# Nanobody variants against a Streptomyces anti-sigma factor antagonist

The target was an anti-sigma factor antagonist from Streptomyces.

Target sequence: MSTSRFMIESVGADRVLVLRGELDIEAGPWLACAAEDAVEQGWDRLVLDCRQVSFCDSSGLNTLLRLRAVTSRAGVPLVLADPPRSMRHVLRITETDRVLTLTDTLEEALGRRPEEASDSPEPGA

Starting nanobody, numbered sequentially along the chain: EVQLVESGGGLVQPGGSLRLSCAASGRTSSIDLIAWYRQAPGKGRELVAGIASGGSIIYADSVKGRFTISRDNAKNTLYLQMNSLRPEDTAVYYCAAREKDPDAGGQSRRSRFDYWGQGTLVTVSS

Modelled complex:
């Protein structure tokens, strides 16, 4: 039985995409759609809520890097909120955590100001 | 090259249900996303729910748990079952479809949907 793997919402000026389950090749179309929407509509930030991600393979990782490239070119920050330990491990061993912005909690991702995030590699707060 | 025709809109009381249909015809094998959008008076168009060709489904938070998207591939028809309707669901509902991008790689991928129906009006009012 197929359940919803994705939910899209707005919180203030942030566009939030909630991910559930596997971050694999099937996630690509919706992640791309969300990034392009955030750029086209002028959202301040695209936040990926990763709390319910169960698995991330190389296809999912490549998609995240492509999302970052798209959003970075347009000046829209991409933030990965609260990825589970297995996802953090994949990001760390691939050194992708050096290019993607991660937060420990969704609240932290939504509480950061875009100007603080763009002023330094790590926020001064 | 793809035509989309919506049906099933109407007037319904709060708490009621409607089922929208979107019949797709033409070169439908090239579609990688198909979705329902809605536009309320004075507002921009917003995504309601969608299905990718691989079967993955997205919902807007505002409709999750109340609306269910499904499709019948044999009939090339997309459905939106709308339960527990509220006045804020009043809008023109559009079916939209996006073609696969066979050569672009993600960098040139357009975000916009290529095909849109004419819309079907849903009014939720007592």
């Amino acid at each position: 039985m197929s359940t919803s793997r994705f939910m899209i919402e707005s919180v203030g000026a942030d566009r939030v995409l909630v991910l559930r389950g596997e971050l694999d090749i099937e996630a690509g179309p919706w992640l791309a759609c969300a990034a392009e929407d955030a750029v086209e509509q002028g959202w301040d930030r695209l936040v990926l809520d990763c709390r319910q991600v169960s698995f991330c393979d190389s296809s999912g990782l490549n998609t995240l890097l492509r999302l970052r490239a798209v959003t970075s070119r347009a000046g829209v920050p991409l933030v990965l909120a609260d990825p589970p330990r297995s996802m953090r491990h994949v990001l760390r061993i691939t050194e992708t955590d050096r290019v993607l912005t991660l937060t420990d909690t969704l609240e932290e991702a939504l509480g950061r100001r875009p100007e603080e995030a763009s002023d330094s590699p790590e926020p001064g707060a | 090259e793809v035509q989309l025709v919506e049906s099933g809109g109407g007037l319904v009381q709060p708490g009621g249900s409607l089922r929208l249909s979107c019949a797709a015809s033409g070169r439908t094998s090239s579609i990688d996303l198909i979705a329902w959008y809605r536009q309320a008076p004075g507002k921009g168009r917003e995504l309601v729910a969608g299905i990718a060709s691989g079967g993955s489904i997205i919902y807007a938070d505002s409709v999750k748990g109340r609306f269910t998207i499904s499709r019948d591939n044999a009939k090339n028809t997309l459905y939106l079952q709308m339960n527990s309707l509220r006045p804020e669901d009043t809008a023109v509902y559009y079916c939209a479809a996006r073609e696969k991008d066979p050569d672009a790689g993600g960098q040139s991928r357009r975000s916009r949907f290529d095909y849109w129906g004419q819309g079907t009006l849903v009014t939720v009012s007592s």

All structures and binding effects described here were computed, and only experiments could confirm them.

## CDR2 and CDR3 along the target's strand and helix

The first candidate carried I58->F in the binder's CDR2, where isoleucine lay against the target's strand residues F6, M7 and I8 and its helix residue W30. It came out far behind the starting design in the prediction, and the start remained the baseline. The variant could not be placed reliably on the target. A rigid aromatic ring probably fitted this hydrophobic space poorly.

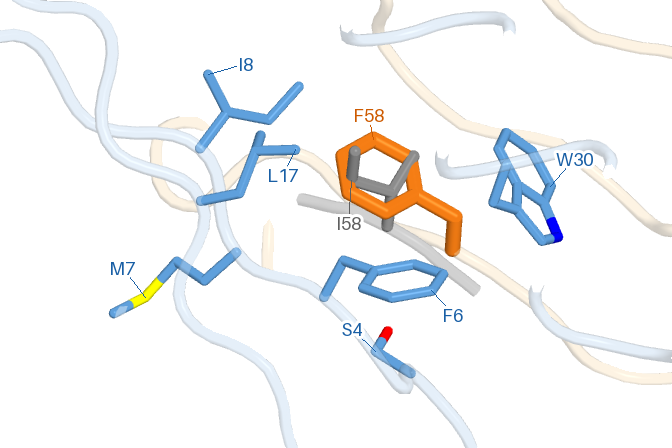
The binder's I58->F substitution, with the old side chain gray, the new one orange and target residues including F6, M7, I8 and W30 blue. Throughout, dashed lines are the polar contacts of just the one model drawn; a bond that most other predictions lack is treated as absent in the text.

In the binder's CDR3, R112->W replaced an arginine that only grazed the target's E40. The modelled interaction got weaker, and the substitution was dropped. No dependable arrangement of the complex emerged, but losing a positive charge near an acidic stretch of helix may have mattered.

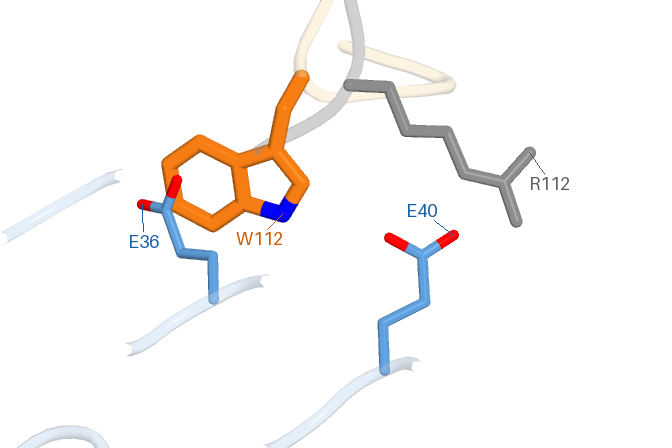
R112->W near target E36 and E40, with the variant laid onto the earlier design's pose.

The binder's A52, in CDR2, rested its methyl group on target W30. With A52->L, the candidate fell far behind in the prediction, so alanine stayed. The binding geometry became uncertain, plausibly because there was too little room for leucine beside the tryptophan ring.

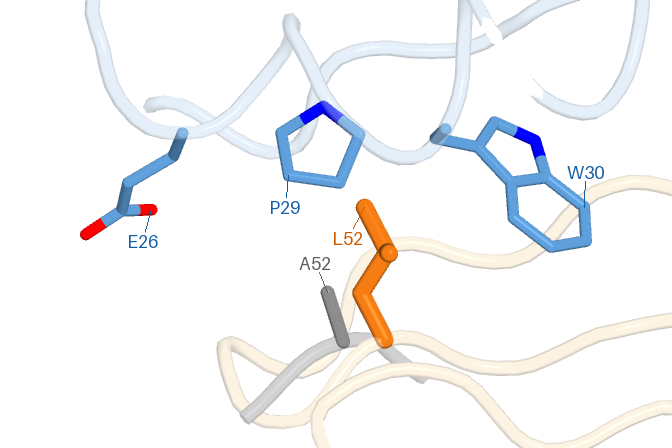
A52->L beside the target's E26, P29 and W30.

G106->Y added a large side chain at a CDR3 position that had made only glancing contact with target R66. The prediction was essentially level with the baseline, which kept its glycine. Tyrosine merely brushed the target's N62 and R66, suggesting that it buried too little surface to matter.

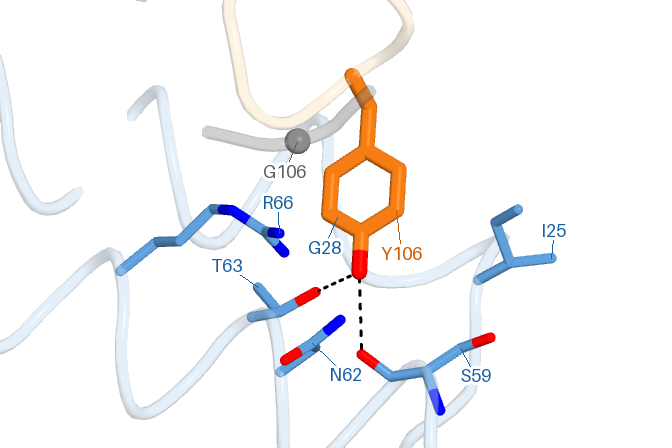
G106->Y near target N62 and R66, with the old binder laid onto the new pose.

Also in CDR3, R98->I replaced the arginine that formed a salt bridge with target E36. The modelled interaction became much weaker, and arginine was retained. The variant had no trustworthy placement. Isoleucine is short and uncharged, so the loss of that bridge was a likely contributor.

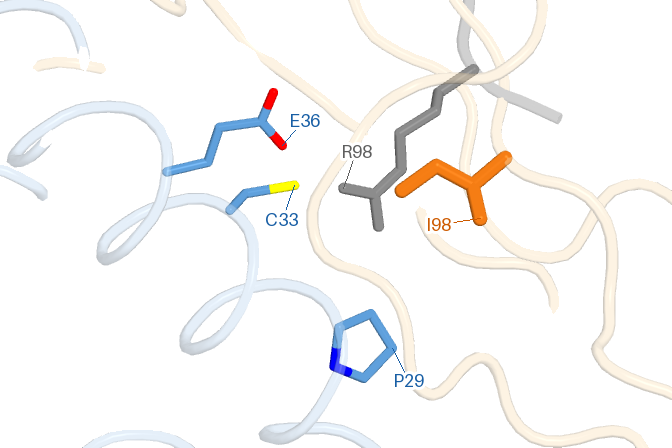
R98->I with the target's P29, C33 and E36.

Back in CDR2, the binder's S56 touched target F6 and hydrogen-bonded to W30, partly through its own backbone. S56->W came out far behind in the prediction and was set aside. Its contacts could not be assigned with confidence, although so bulky a ring may have crowded the loop away from the target.

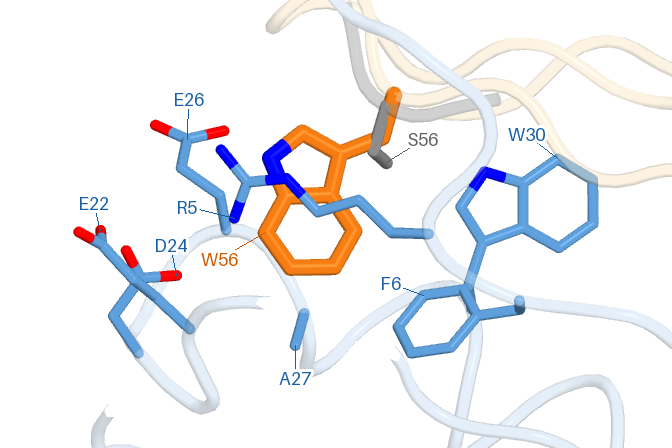
S56->W among target residues including R5, F6, E26 and W30.

I51->Y altered a CDR2 residue that scarcely reached target W30. The result was a much weaker modelled interaction, leaving the baseline unchanged. No convincing complex was predicted, and the faint original contact did not explain so large a loss.

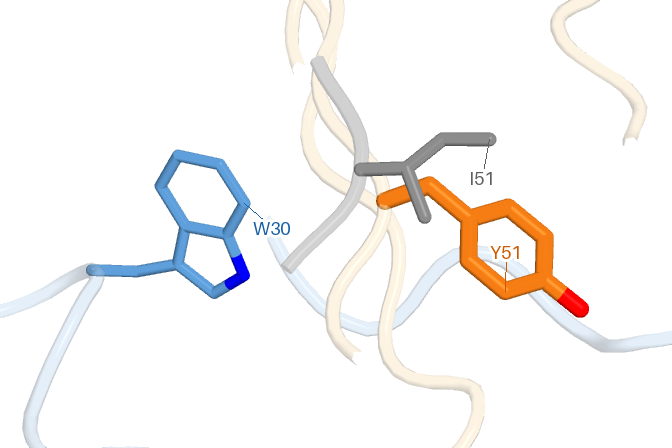
I51->Y shown with the target's W30.

## The strand pairing and the CDR1 edge

The binder's I57 formed backbone-to-backbone hydrogen bonds with target R5 and F6, much as neighbouring strands do in a sheet. I57->L came out ahead in the prediction and became the baseline. Leucine's backbone paired with target S4 and F6, while binder S56 lost its contact with F6 and binder Y59 its contact with S4. These shifts did not clearly explain the gain. Moving the side chain's branch point away from the backbone perhaps let the segment settle more comfortably.

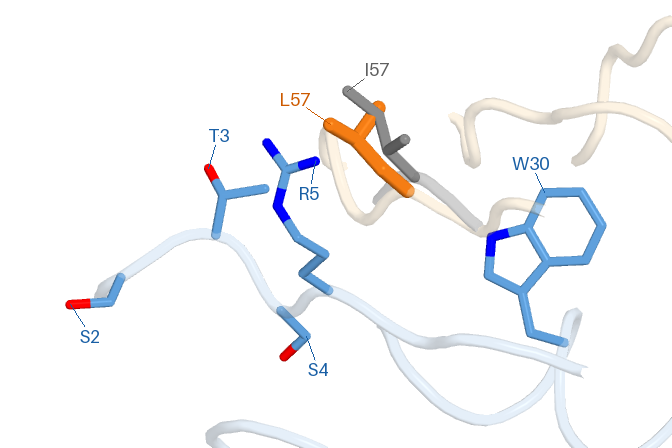
I57->L near the target's S2, T3, S4, R5 and W30.

In CDR1, D32->E lengthened an acidic side chain that had only just reached target P29. The modelled interaction got stronger, and E32 joined L57 in the baseline. Glutamate now sat against the proline ring. Since the charge was unchanged, the extra methylene group probably supplied the reach for closer packing.

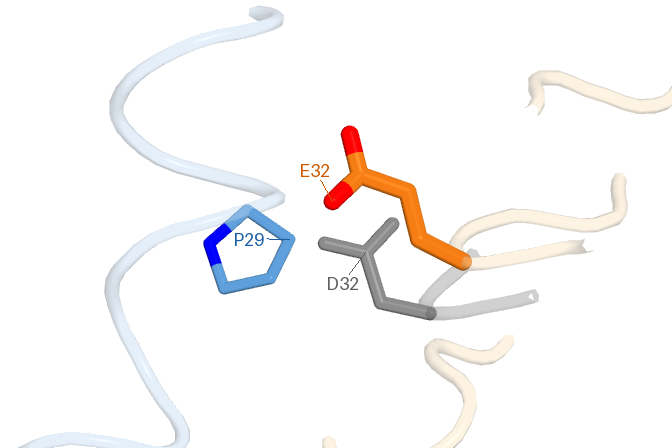
D32->E next to the target's P29.

## The hydrophobic patch and the acidic helix face

In this baseline, the binder's I58 nestled against target F6, I8 and W30. Shortening it by one carbon with I58->V put the candidate behind in the prediction, so isoleucine stayed. Valine touched the same target residues but presumably filled the space between them less completely. An unchanged set of neighbours can conceal a looser fit.

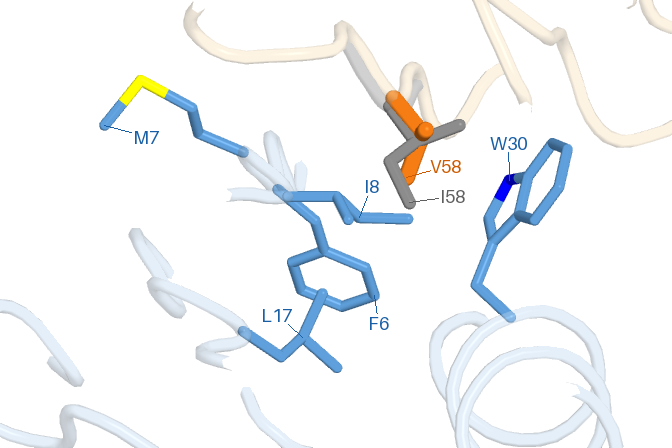
I58->V with target F6, M7, I8, L17 and W30.

R98->Y placed an aromatic residue at the binder position that formed a salt bridge with target E36. This candidate ended far behind in the prediction and was not carried forward. Its position on the target was unresolved. Tyrosine can donate a hydrogen bond but, like isoleucine, has no positive charge, so both results pointed to a need for arginine's charge or flexible reach.

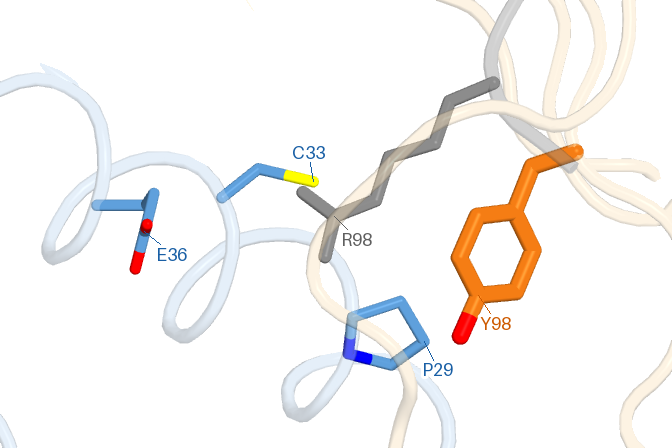
R98->Y beside target P29, C33 and E36.

With I58->W, the largest aromatic side chain replaced the binder's isoleucine against target F6, I8 and W30. The modelled interaction weakened sharply, and the baseline stood. As with phenylalanine, no reliable binding arrangement was found, supporting the inference that the site could not accommodate a broad ring.

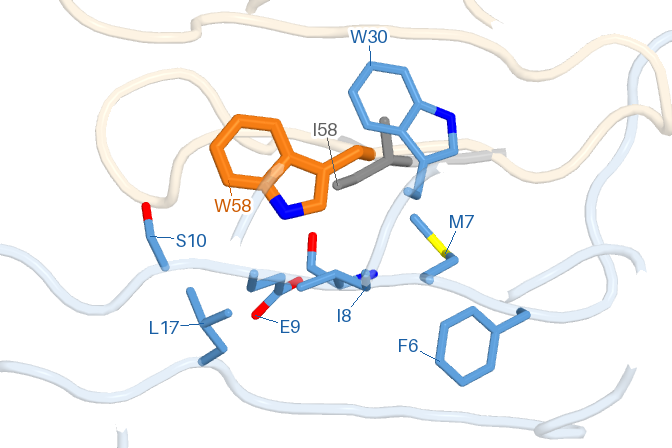
I58->W among target residues including F6, I8, L17 and W30.

I58->A cut the same side chain, with its contacts to target F6, I8 and W30, down to a methyl group. In the prediction it came out far behind, and I58 was again kept. Alanine still touched F6 and W30 but no longer reached I8. Nearby, binder S56 exchanged a hydrogen bond to the backbone of target E26 for one to W30. Taken together, the substitutions at position 58 suggested a narrow size preference, with valine somewhat small, alanine much too small and the aromatics too bulky.

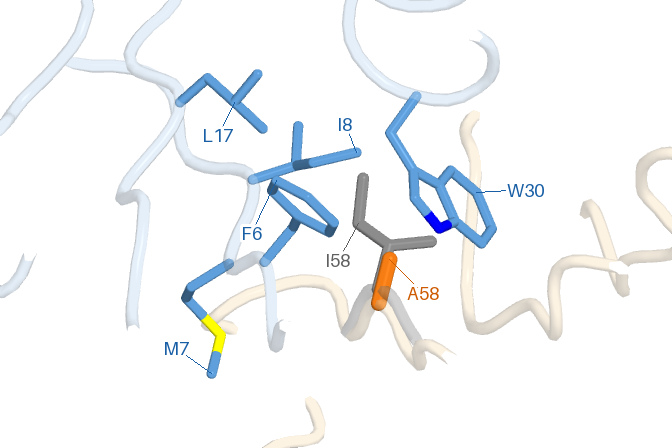
I58->A with the target's F6, M7, I8, L17 and W30.

## Around the CDR2 turn and out along CDR3

By this stage, the binder's S56 lay against target S4, hydrogen-bonded to the backbone of E26 and used its own backbone to bond with W30. S56->D made the modelled interaction stronger and entered the baseline. Aspartate kept the backbone bond to W30 and leaned on target R5 and F6, while binder R112 lost a salt bridge it had by then formed with target E40. A compact acidic group may have suited the neighbourhood of the positive R5, although no salt bridge was seen there. Its small size presumably also avoided the crowding suspected with tryptophan.

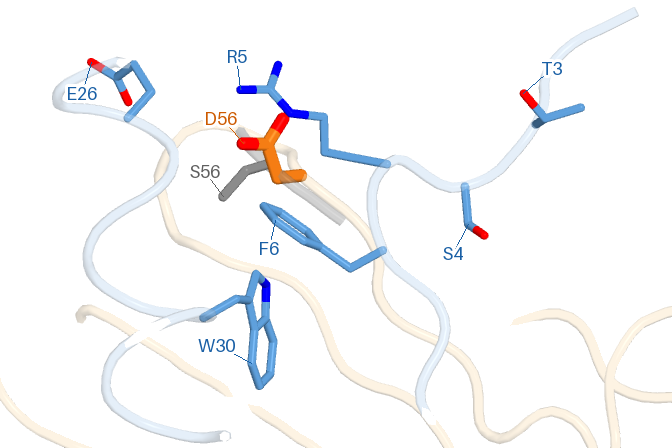
S56->D near target S4, R5, F6, E26 and W30.

I51->Y was then tried on the updated baseline, where the binder's isoleucine still only skimmed target W30. The candidate came out far behind in the prediction and was discarded. Tyrosine made similarly slight contact with W30, so the interface offered no explanation. This position usually points into a nanobody's own core, and a larger residue may have distorted the support beneath CDR2 in both backgrounds.

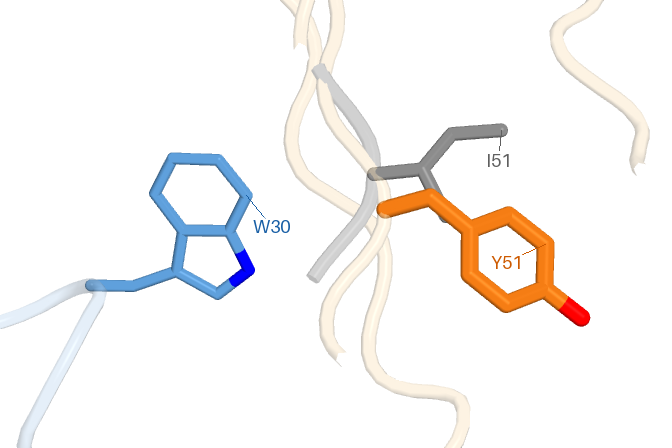
I51->Y in close-up with target W30.

S108->G removed a CDR3 side chain that had no persistent contact with the target. The modelled interaction stayed about the same, and the baseline kept serine. Glycine made no lasting contact either, consistent with a position outside the binding surface.

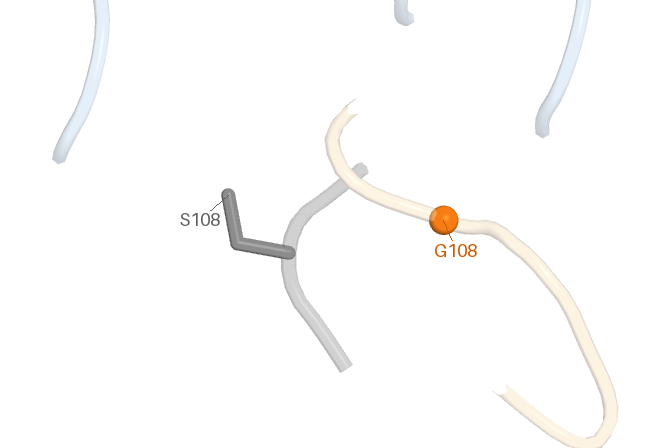
S108->G with the old binder laid onto the new pose and no target residue close enough to be drawn.

## The interface as a whole

The best design overall combined D32->E, S56->D and I57->L. It came out far ahead of the start in the prediction, and its interface was modelled with confidence.

Final sequence: EVQLVESGGGLVQPGGSLRLSCAASGRTSSIELIAWYRQAPGKGRELVAGIASGGDLIYADSVKGRFTISRDNAKNTLYLQMNSLRPEDTAVYYCAAREKDPDAGGQSRRSRFDYWGQGTLVTVSS

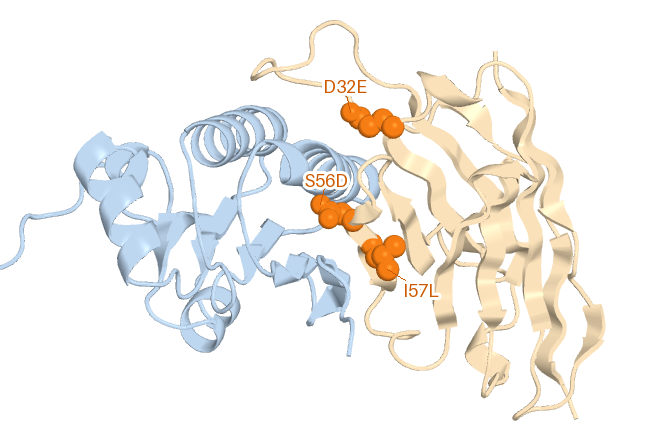
The final complex, with the target pale blue, the binder pale orange and the side chains that differ from the start as orange spheres.

The predictions favored a binder that paired its backbone with the target's strand and covered the adjacent hydrophobic surface. Binder L57, Y59 and D61 supplied the backbone hydrogen bonds along target R5, F6 and I8. Binder L33, A52, I58 and F113 gathered around target W30. Among the residues tried, position 58 did best with the medium-sized aliphatic isoleucine, position 52 with the small alanine and position 57 with leucine.

Around that centre, the predictions favored a compact aspartate at binder position 56 and a glutamate at 32, long enough to reach target P29. They also favored keeping the binder's R98 and R112 near the acidic helix face, although neither salt bridge appeared among the final design's contacts.

The changes to avoid, on the computed evidence, were added bulk at binder positions 51 and 52, a large ring at 56, either shrinking I58 or making it aromatic, and exchanging those arginines for hydrophobic or aromatic residues. The substitutions at 106 and 108 made little predicted difference, whereas side-chain size around target W30 mattered greatly.